Fitting an antibody to the active-site face of a glutaredoxin

A proline, flanked by a cysteine and a tyrosine, marks the site on this target, a glutaredoxin family protein. It belongs to the Cys-Pro-Tyr-Cys motif typical of the family's redox centre. The binder is an antibody Fv, made of heavy-chain and light-chain variable domains. Nothing here is measured: every structure and outcome comes from a computational prediction.

The target sequence is: MTVTVYSTPTCPYCKLAKTFLKEHKIAFTDIDVSADSEKSEEMIKKTGQMGVPVIEIGDETIIGYDEKKMRKALGIK

The starting design is: VH: EVQLVESGGGLVQPGRSLTLSCGASGFTSDYTIMHWVRQAPGKGLEWVSGILKVVDWTGYADSVKGRFIISRDNAKNSLYLHMRSLTAEDTALYYCAKDSDERGNFNIYLAYWGQGTLVTVSS VL: QSVLTQPPSVSAAPGQKVAISCSGSTSNLGGMLVSWYQQFPGTAPKLLLYDNNKRPSGIPDRFSGSKSGTSATLGITGLQTGDEAVYFCSTTDSIEMHVLFGGGTKLTVL

Predicted structure:
Amino acid sequence: MTVTVYSTPTCPYCKLAKTFLKEHKIAFTDIDVSADSEKSEEMIKKTGQMGVPVIEIGDETIIGYDEKKMRKALGIK
Amino acid sequence: EVQLVESGGGLVQPGRSLTLSCGASGFTSDYTIMHWVRQAPGKGLEWVSGILKVVDWTGYADSVKGRFIISRDNAKNSLYLHMRSLTAEDTALYYCAKDSDERGNFNIYLAYWGQGTLVTVSS
Amino acid sequence: QSVLTQPPSVSAAPGQKVAISCSGSTSNLGGMLVSWYQQFPGTAPKLLLYDNNKRPSGIPDRFSGSKSGTSATLGITGLQTGDEAVYFCSTTDSIEMHVLFGGGTKLTVL
């Protein structure tokens, strides 16, 4: 199961999402969209918006920090 | 039910310091951003500062950066604003506010508000 | 600290409809979501709409919102005298994640 987080360094909800994943020992790829315009454009194309975090868990895409959706996608109670 | 109660406002001379407090209840999550927003008499709303303590995130409006310090005591469920070097332009009703518990959002919006505490900076 | 621009006032008769505009920039409204707050005299602001067009529980559907490009609109239909208030738009600056407010629009129901 692949987990990717699109984030920026200044985003509080991005920090919260990454902290949640680390606390549950979930490996993830962190993509800083403020430093990579191609990845930013890919995120916008996928989601139709430019806000972060965007969290991809397998085939599920979660826009924003949503702990309930993250738990469900990860199979965590 | 979320309740936010501000205190610590009053009359203060320019150049002095003041600490505002906000007692919070009705929620148990430490994963929410808490904020101070002020409104000068007869004027609009100005966001002052926000904190997400669990990840050491703070934000400050440019008008207060370097003079104000936001802090939060999660054990007491209390929010503070330490204000230094006050000027007449800091005179305002100061609101404590909180984002939503139901889901995080990349866009910050203020779901819950207190009734405010008045700070008057005058000689 | 970007400035969100709102008209200072709007007015309409009871039963009519009104739109309140909010104009920003690519670094705020252009890429982020808008929220709206209602404030009656002497009271704290109250969340009216979030995520462009979503209503919290207790907000009737005659309040609606939209966002296109760097502009947002609050629509109110079936105006009531109880709708007289100041309405603020708000969004987040995408660079520093600061909360921005418009200057507020005073709605008068005549």

Residues are numbered sequentially along each chain, not by a standard antibody scheme. In the starting model, heavy-chain Ile33, Leu52 and Trp57 and light-chain Met97 gather around target Pro12. Heavy-chain Asp99 hydrogen-bonds to target Tyr13, while heavy-chain Tyr31 and Val55 lie against the same helix further along. Heavy-chain CDR3 reaches the neighbouring target segments around Val52 and Tyr65. Each variant is made from the best design so far and compared with it.

Variant 1 changes heavy-chain isoleucine 33 to alanine and glycine 104 to serine. Where does it belong: stronger predicted binder, weaker, or no change?

Prediction: weaker binder. Ile33, in CDR1, packs against target Pro12 and Tyr13. Alanine gives up that packing and makes only a backbone hydrogen bond to Tyr13. In CDR3, Ser104 keeps the glycine's backbone bond to target Tyr65. Heavy-chain Phe106 gains target Gly64, and heavy-chain Arg103 leaves target Asp66. Lost nonpolar cover over the two rings is a plausible cause, though this pair alone cannot establish it. The starting design stays.

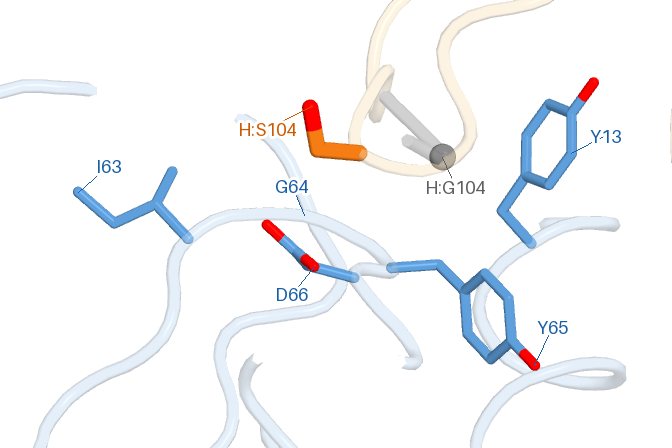
Heavy-chain glycine 104 to serine near target Tyr13, Tyr65 and Asp66, with the old side chain gray, the new one orange and target residues blue. Each close-up shows one of several predicted models, with close polar atoms joined by dashes; the description keeps to bonds found in a majority of the models.

Variant 2 changes heavy-chain valine 55 to glutamine and phenylalanine 106 to tryptophan. Is it predicted to be the better binder?

Prediction: no, worse. In CDR2, Gln55 touches target Lys15 and Leu16 just as valine does. Trp106, however, abandons the phenylalanine's packing on target Gly51, Val52 and Ile63, lying against Pro12 and bonding to the Val52 backbone instead. New contacts form with target Gln49, Met50 and Tyr65, but heavy-chain Ile33 loses target Pro12, heavy-chain Trp57 loses its hydrogen bond to target Thr10, and the Asp66 contact goes. The larger ring may disturb the fit around the proline, although the glutamine could also contribute. Neither replacement is kept.

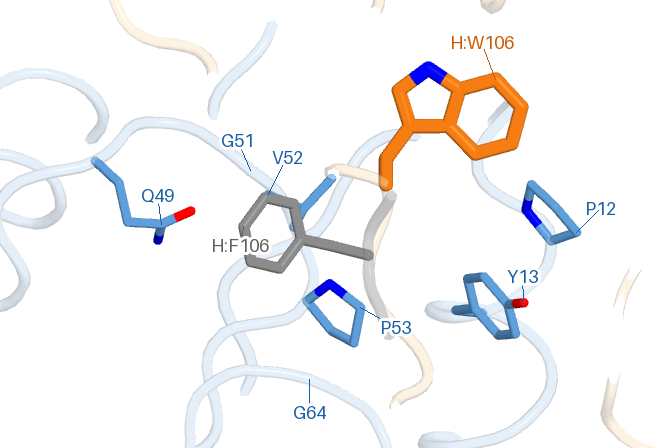
Heavy-chain phenylalanine 106 to tryptophan, with target Pro12, Tyr13, Gly51 and Val52.

Variant 3 changes heavy-chain leucine 52 to lysine and valine 54 to alanine. True or false: this is expected to favor binding?

Prediction: false; it strongly disfavors binding. Leu52, in CDR2, bridges target Pro12 and Leu16, whereas Val54 only grazes Leu16. The variant cannot be placed on the target with confidence, so there are no new contacts to interpret. Burying a charge against two nonpolar residues is usually costly, which makes lysine the likelier culprit, but the replacements are not tested separately. Both are dropped.

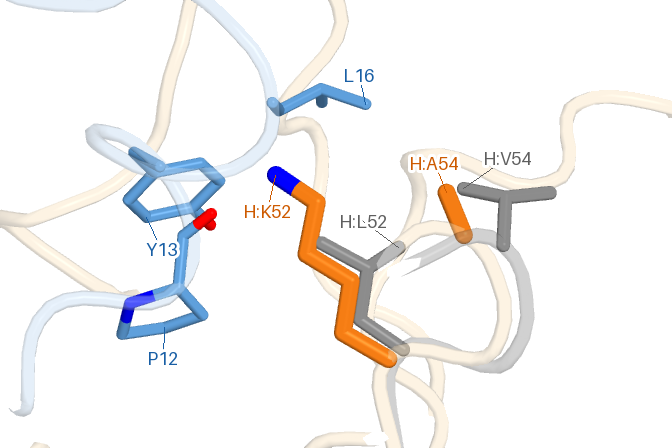
Heavy-chain leucine 52 to lysine and valine 54 to alanine, laid onto the earlier design's pose beside target Pro12, Tyr13 and Leu16.

Variant 4 changes heavy-chain asparagine 105 to leucine. Should predicted binding be classed as stronger, weaker or unchanged?

Prediction: essentially unchanged. This CDR3 asparagine only brushes target Tyr13 and Tyr65. Leucine settles against target Gly51, Val52, Ile63 and Gly64, a surface suited to a nonpolar group but already partly covered by heavy-chain Phe106. That ring leaves Gly51, gains Pro12 and bonds to the Val52 backbone. Heavy-chain Val55 also reaches target Pro12, while heavy-chain Ile33 loses it and heavy-chain Arg103 loses target Asp66. Gains and losses appear to cancel, and asparagine stays.

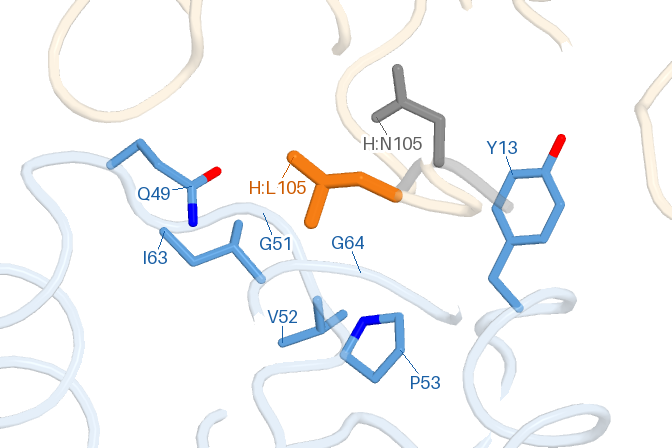
Heavy-chain asparagine 105 to leucine, with target Gly51, Val52, Ile63 and Gly64.

Variant 5 changes only heavy-chain glycine 104 to serine. Does the model make this the better binder?

Prediction: no, comparable. The glycine's backbone bond to target Tyr65 disappears, and serine makes no consistent contact, so that bond seems dispensable here. Because serine alone is tolerated, the setback in variant 1 more probably comes from the alanine at heavy-chain position 33, or from the combination. Glycine is retained.

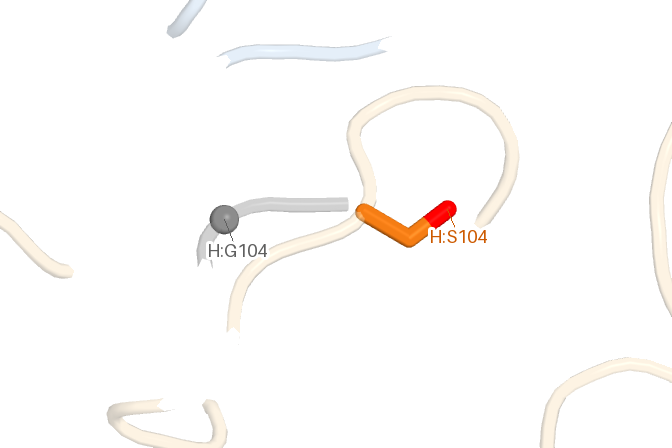
Heavy-chain glycine 104 to serine, with the old binder laid onto the new pose and no target residue close enough to draw.

Variant 6 changes light-chain glycine 31 to histidine. True or false: the prediction favors this replacement?

Prediction: false; binding is about the same. The glycine, in CDR1, sits just within reach of target Met50 and Gly51. Histidine lays its ring against Met50, while heavy-chain Arg103 again leaves target Asp66. There seems to be room at this edge of the site, but filling it brings no net reward, and histidine is not adopted.

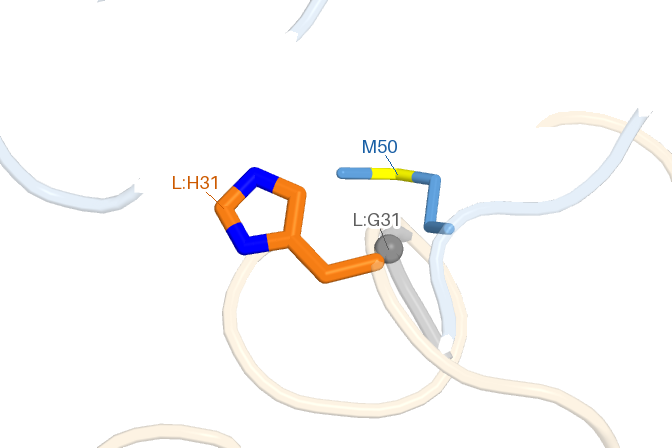
Light-chain glycine 31 to histidine beside target Met50, with the old binder laid onto the new pose.

Variant 7 changes heavy-chain glycine 104 to asparagine. Which bin fits the prediction: stronger binder, weaker binder or no change?

Prediction: no change. Asparagine preserves the backbone bond to target Tyr65 and adds packing on Tyr65 and Asp66. Meanwhile, heavy-chain Leu52 loses target Leu16 and heavy-chain Arg103 loses Asp66. Taken with the serine result, this suggests that position 104 accepts small polar side chains without profiting from them. The starting design remains the best so far.

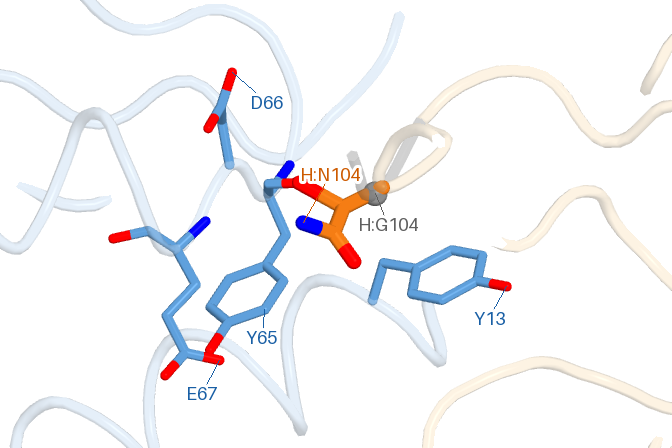
Heavy-chain glycine 104 to asparagine, with target Tyr13, Tyr65, Asp66 and Glu67.

Variant 8 changes heavy-chain phenylalanine 106 to threonine. Is this variant predicted to bind better?

Prediction: yes, better. Threonine, though much smaller, keeps the ring's contacts with target Gly51, Val52 and Ile63 and adds Gly64. Next door, heavy-chain Asn105 forms a backbone bond to target Tyr65, while heavy-chain Arg103 loses target Asp66. Glycines leave the target's backbone exposed here, and a compact, partly polar side chain may fit it more comfortably than an aromatic one. That reading agrees with tryptophan's departure from this patch in variant 2. Thr106 is carried forward.

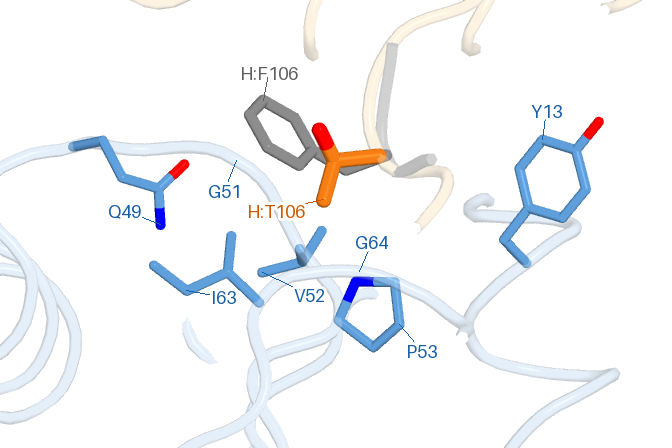
Heavy-chain phenylalanine 106 to threonine, with target Gly51, Val52, Ile63 and Gly64.

Variant 9 changes light-chain glutamate 96 to aspartate. True or false: this would favor binding in the model?

Prediction: false; binding is essentially unaffected. Neither acid holds a lasting contact with the target from this CDR3 position, so shortening the side chain while keeping its charge probably alters little. A backbone bond appears between light-chain Gly31 and target Met50 without changing the outcome. Glutamate stays.

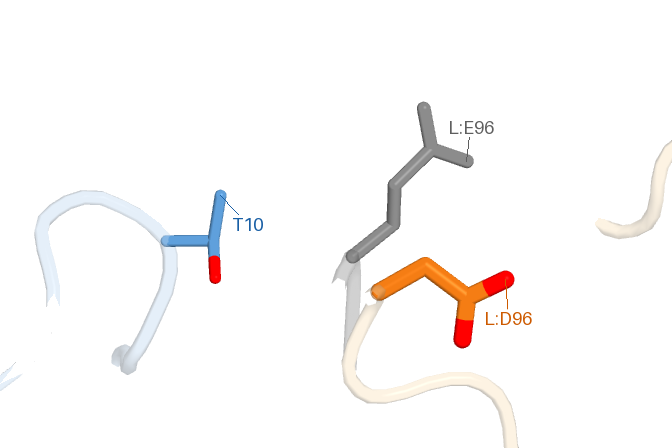
Light-chain glutamate 96 to aspartate near target Thr10.

Variant 10 changes heavy-chain isoleucine 33 to phenylalanine and light-chain glutamate 96 to valine. Is the expected result a stronger binder, a weaker one, or no change?

Prediction: weaker binder. Phenylalanine still packs on target Pro12 and Tyr13 but lacks the backbone bond to Tyr13 that Ile33 makes in the best design so far. Light-chain Val96 stays clear of the target. Heavy-chain Leu52 yields target Leu16 to its neighbour Val54. Heavy-chain Asn105 trades target Tyr13 for Gly64, and its bond to target Tyr65 passes to heavy-chain Gly104. With the alanine variant also faring worse, position 33 may need a medium-sized side chain, though neither test isolates it. Both replacements are discarded.

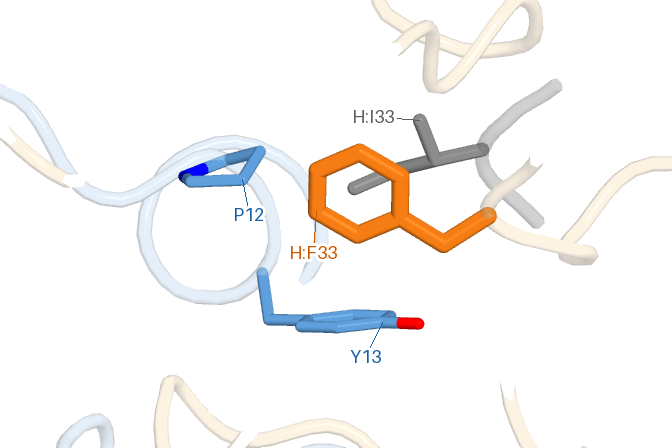
Heavy-chain isoleucine 33 to phenylalanine against target Pro12 and Tyr13.

Variant 11 changes heavy-chain arginine 103 to proline. Does this give the better predicted binder?

Prediction: yes, better. In the best design so far, this CDR3 arginine merely skims target Tyr65. Proline packs on target Asp66, and the backbone bond to Tyr65 moves from heavy-chain Asn105 to Gly104. Heavy-chain Ile33 loses its bond to target Tyr13, and heavy-chain Thr106 loses target Gly64. Arginine might look the natural partner for an aspartate, yet that contact has repeatedly slipped away. Proline restricts the backbone and may hold the loop in a shape that fits. Pro103 joins Thr106.

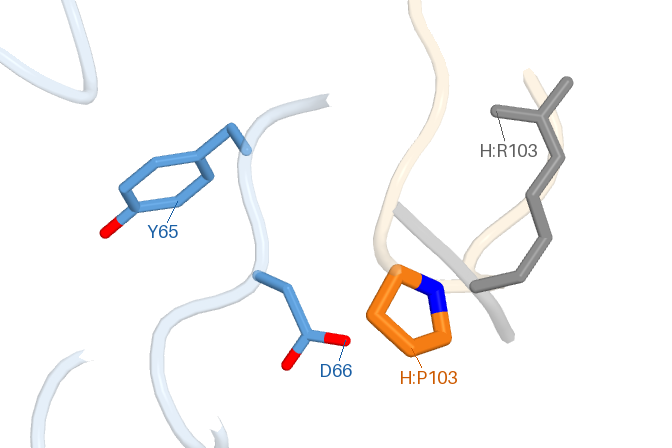
Heavy-chain arginine 103 to proline beside target Tyr65 and Asp66.

Variant 12 changes heavy-chain aspartate 99 to glutamate and serine 100 to glycine. True or false: the pair is predicted to favor binding?

Prediction: true. Glutamate keeps the aspartate's hydrogen bond to target Tyr13, with a side chain one carbon longer. Position 100, also in CDR3, makes no stable contact as either serine or glycine. Heavy-chain Ile108 and light-chain Met97 now both pack on that tyrosine. Extra reach, extra backbone freedom or both may let the loops close around its ring, so neither replacement can take sole credit. Both are carried forward.

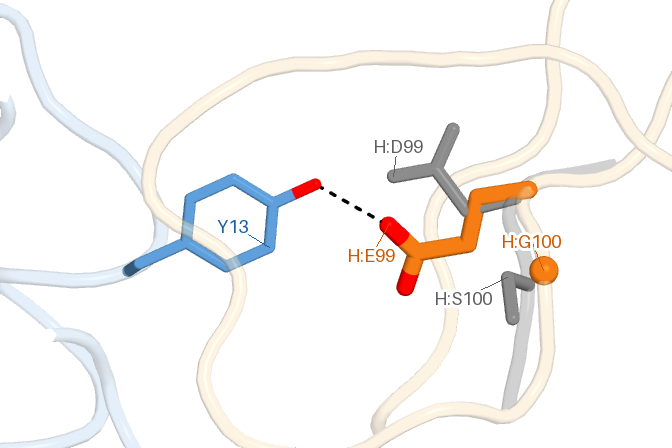
Heavy-chain aspartate 99 to glutamate and serine 100 to glycine, with target Tyr13.

Variant 13 changes heavy-chain asparagine 105 to serine. How does predicted binding sort: stronger, weaker or unchanged?

Prediction: about unchanged. Both small polar side chains rest against target Tyr13, so the contact apparently does not need the amide. Leucine was also neutral in an earlier design, which points to a tolerant position. Asparagine is retained.

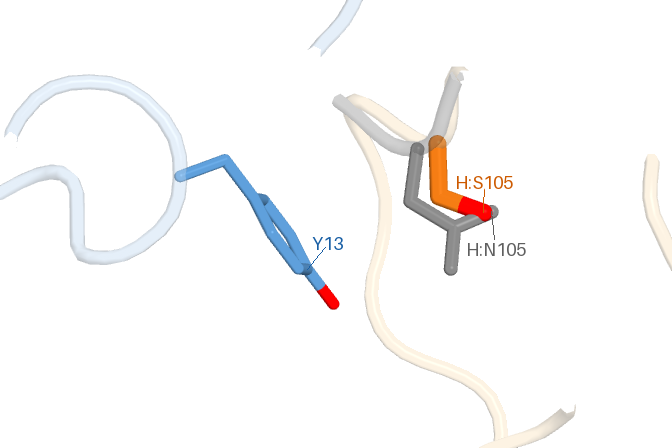
Heavy-chain asparagine 105 to serine beside target Tyr13.

Variant 14 changes heavy-chain valine 55 to tyrosine. Is it expected to be the better binder?

Prediction: no, far worse. Tyrosine keeps the valine's contacts with target Lys15 and Leu16 and extends along the helix to Thr19. The contacts alone do not explain so large a drop. Perhaps a longer side chain sits awkwardly between CDR2 and the helix, which would also fit the glutamine in variant 2. Valine stays.

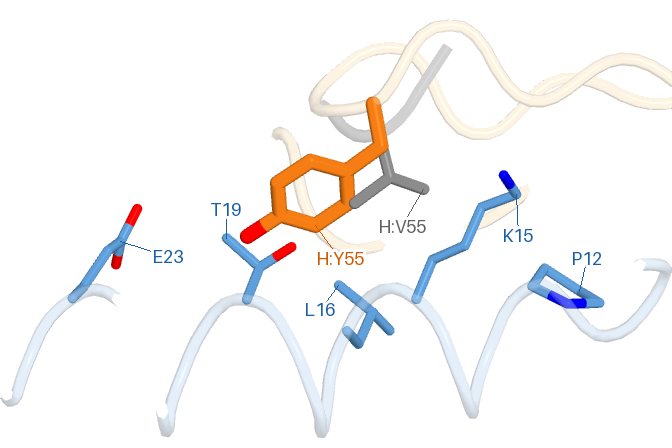
Heavy-chain valine 55 to tyrosine, with target Lys15, Leu16 and Thr19.

Variant 15 changes heavy-chain proline 103 to glycine. True or false: the model favors binding with this replacement?

Prediction: false; it disfavors binding. The proline's packing on target Asp66 gives way to glancing contact with Tyr65 and Asp66. Glycine removes both the ring's surface and its restraint on the backbone. Since proline outdoes both arginine and glycine, a compact, rigid residue seems to suit this spot. Proline is kept.

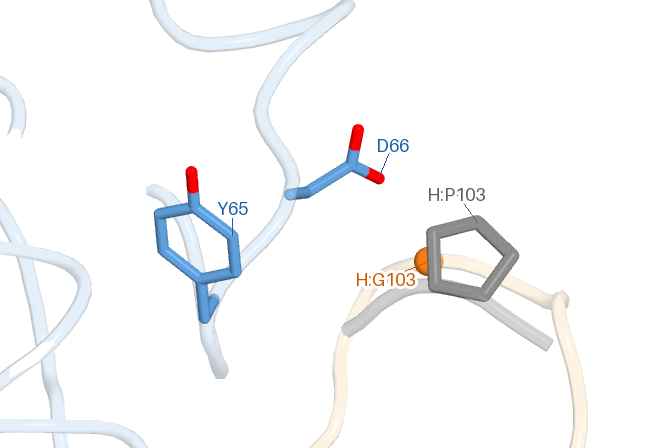
Heavy-chain proline 103 to glycine near target Tyr65 and Asp66.

The best design overall is variant 12. It is predicted to bind far better than the starting design, with a confidently modelled interface. Its replacements all lie in heavy-chain CDR3: aspartate 99 to glutamate, serine 100 to glycine, arginine 103 to proline and phenylalanine 106 to threonine.

The final design is: VH: EVQLVESGGGLVQPGRSLTLSCGASGFTSDYTIMHWVRQAPGKGLEWVSGILKVVDWTGYADSVKGRFIISRDNAKNSLYLHMRSLTAEDTALYYCAKEGDEPGNTNIYLAYWGQGTLVTVSS VL: QSVLTQPPSVSAAPGQKVAISCSGSTSNLGGMLVSWYQQFPGTAPKLLLYDNNKRPSGIPDRFSGSKSGTSATLGITGLQTGDEAVYFCSTTDSIEMHVLFGGGTKLTVL

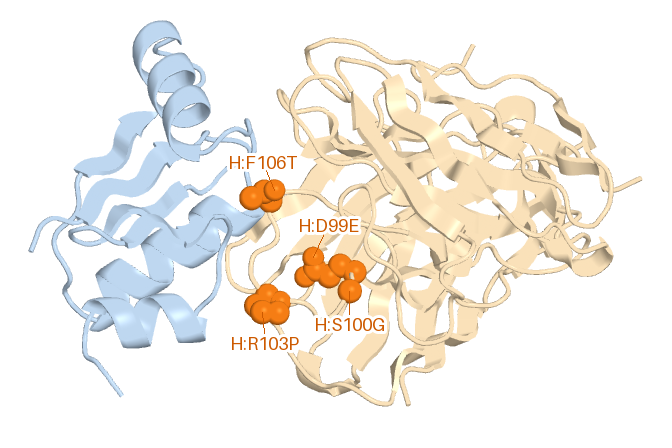
The whole final complex, with the target pale blue, the binder pale orange and the side chains that differ from the start shown as orange spheres.

For this target, the predictions favor a close, largely nonpolar fit around Pro12, Tyr13 and Leu16. Medium-sized aliphatic side chains at heavy-chain positions 33 and 52 and a small valine at 55 supply it, helped by heavy-chain Tyr31, Trp57 and Ile108 and light-chain Met97. Heavy-chain Glu99, introduced together with Gly100, hydrogen-bonds to target Tyr13, while heavy-chain Trp57 and light-chain Ile95 bond to target Thr10. Beside the helix, the predictions favor compact residues: heavy-chain Thr106 against target Gly51, Val52 and Ile63, and heavy-chain Pro103 against target Asp66.

Heavy-chain positions 104 and 105 and light-chain positions 31 and 96 tolerate the single replacements tried, without predicted gain. The predictions argue against a large ring at heavy-chain 55 or 106 and against glycine at 103. Less certainly, because the evidence comes from paired replacements, they also discourage a charge at heavy-chain 52 and a much smaller or larger side chain at 33.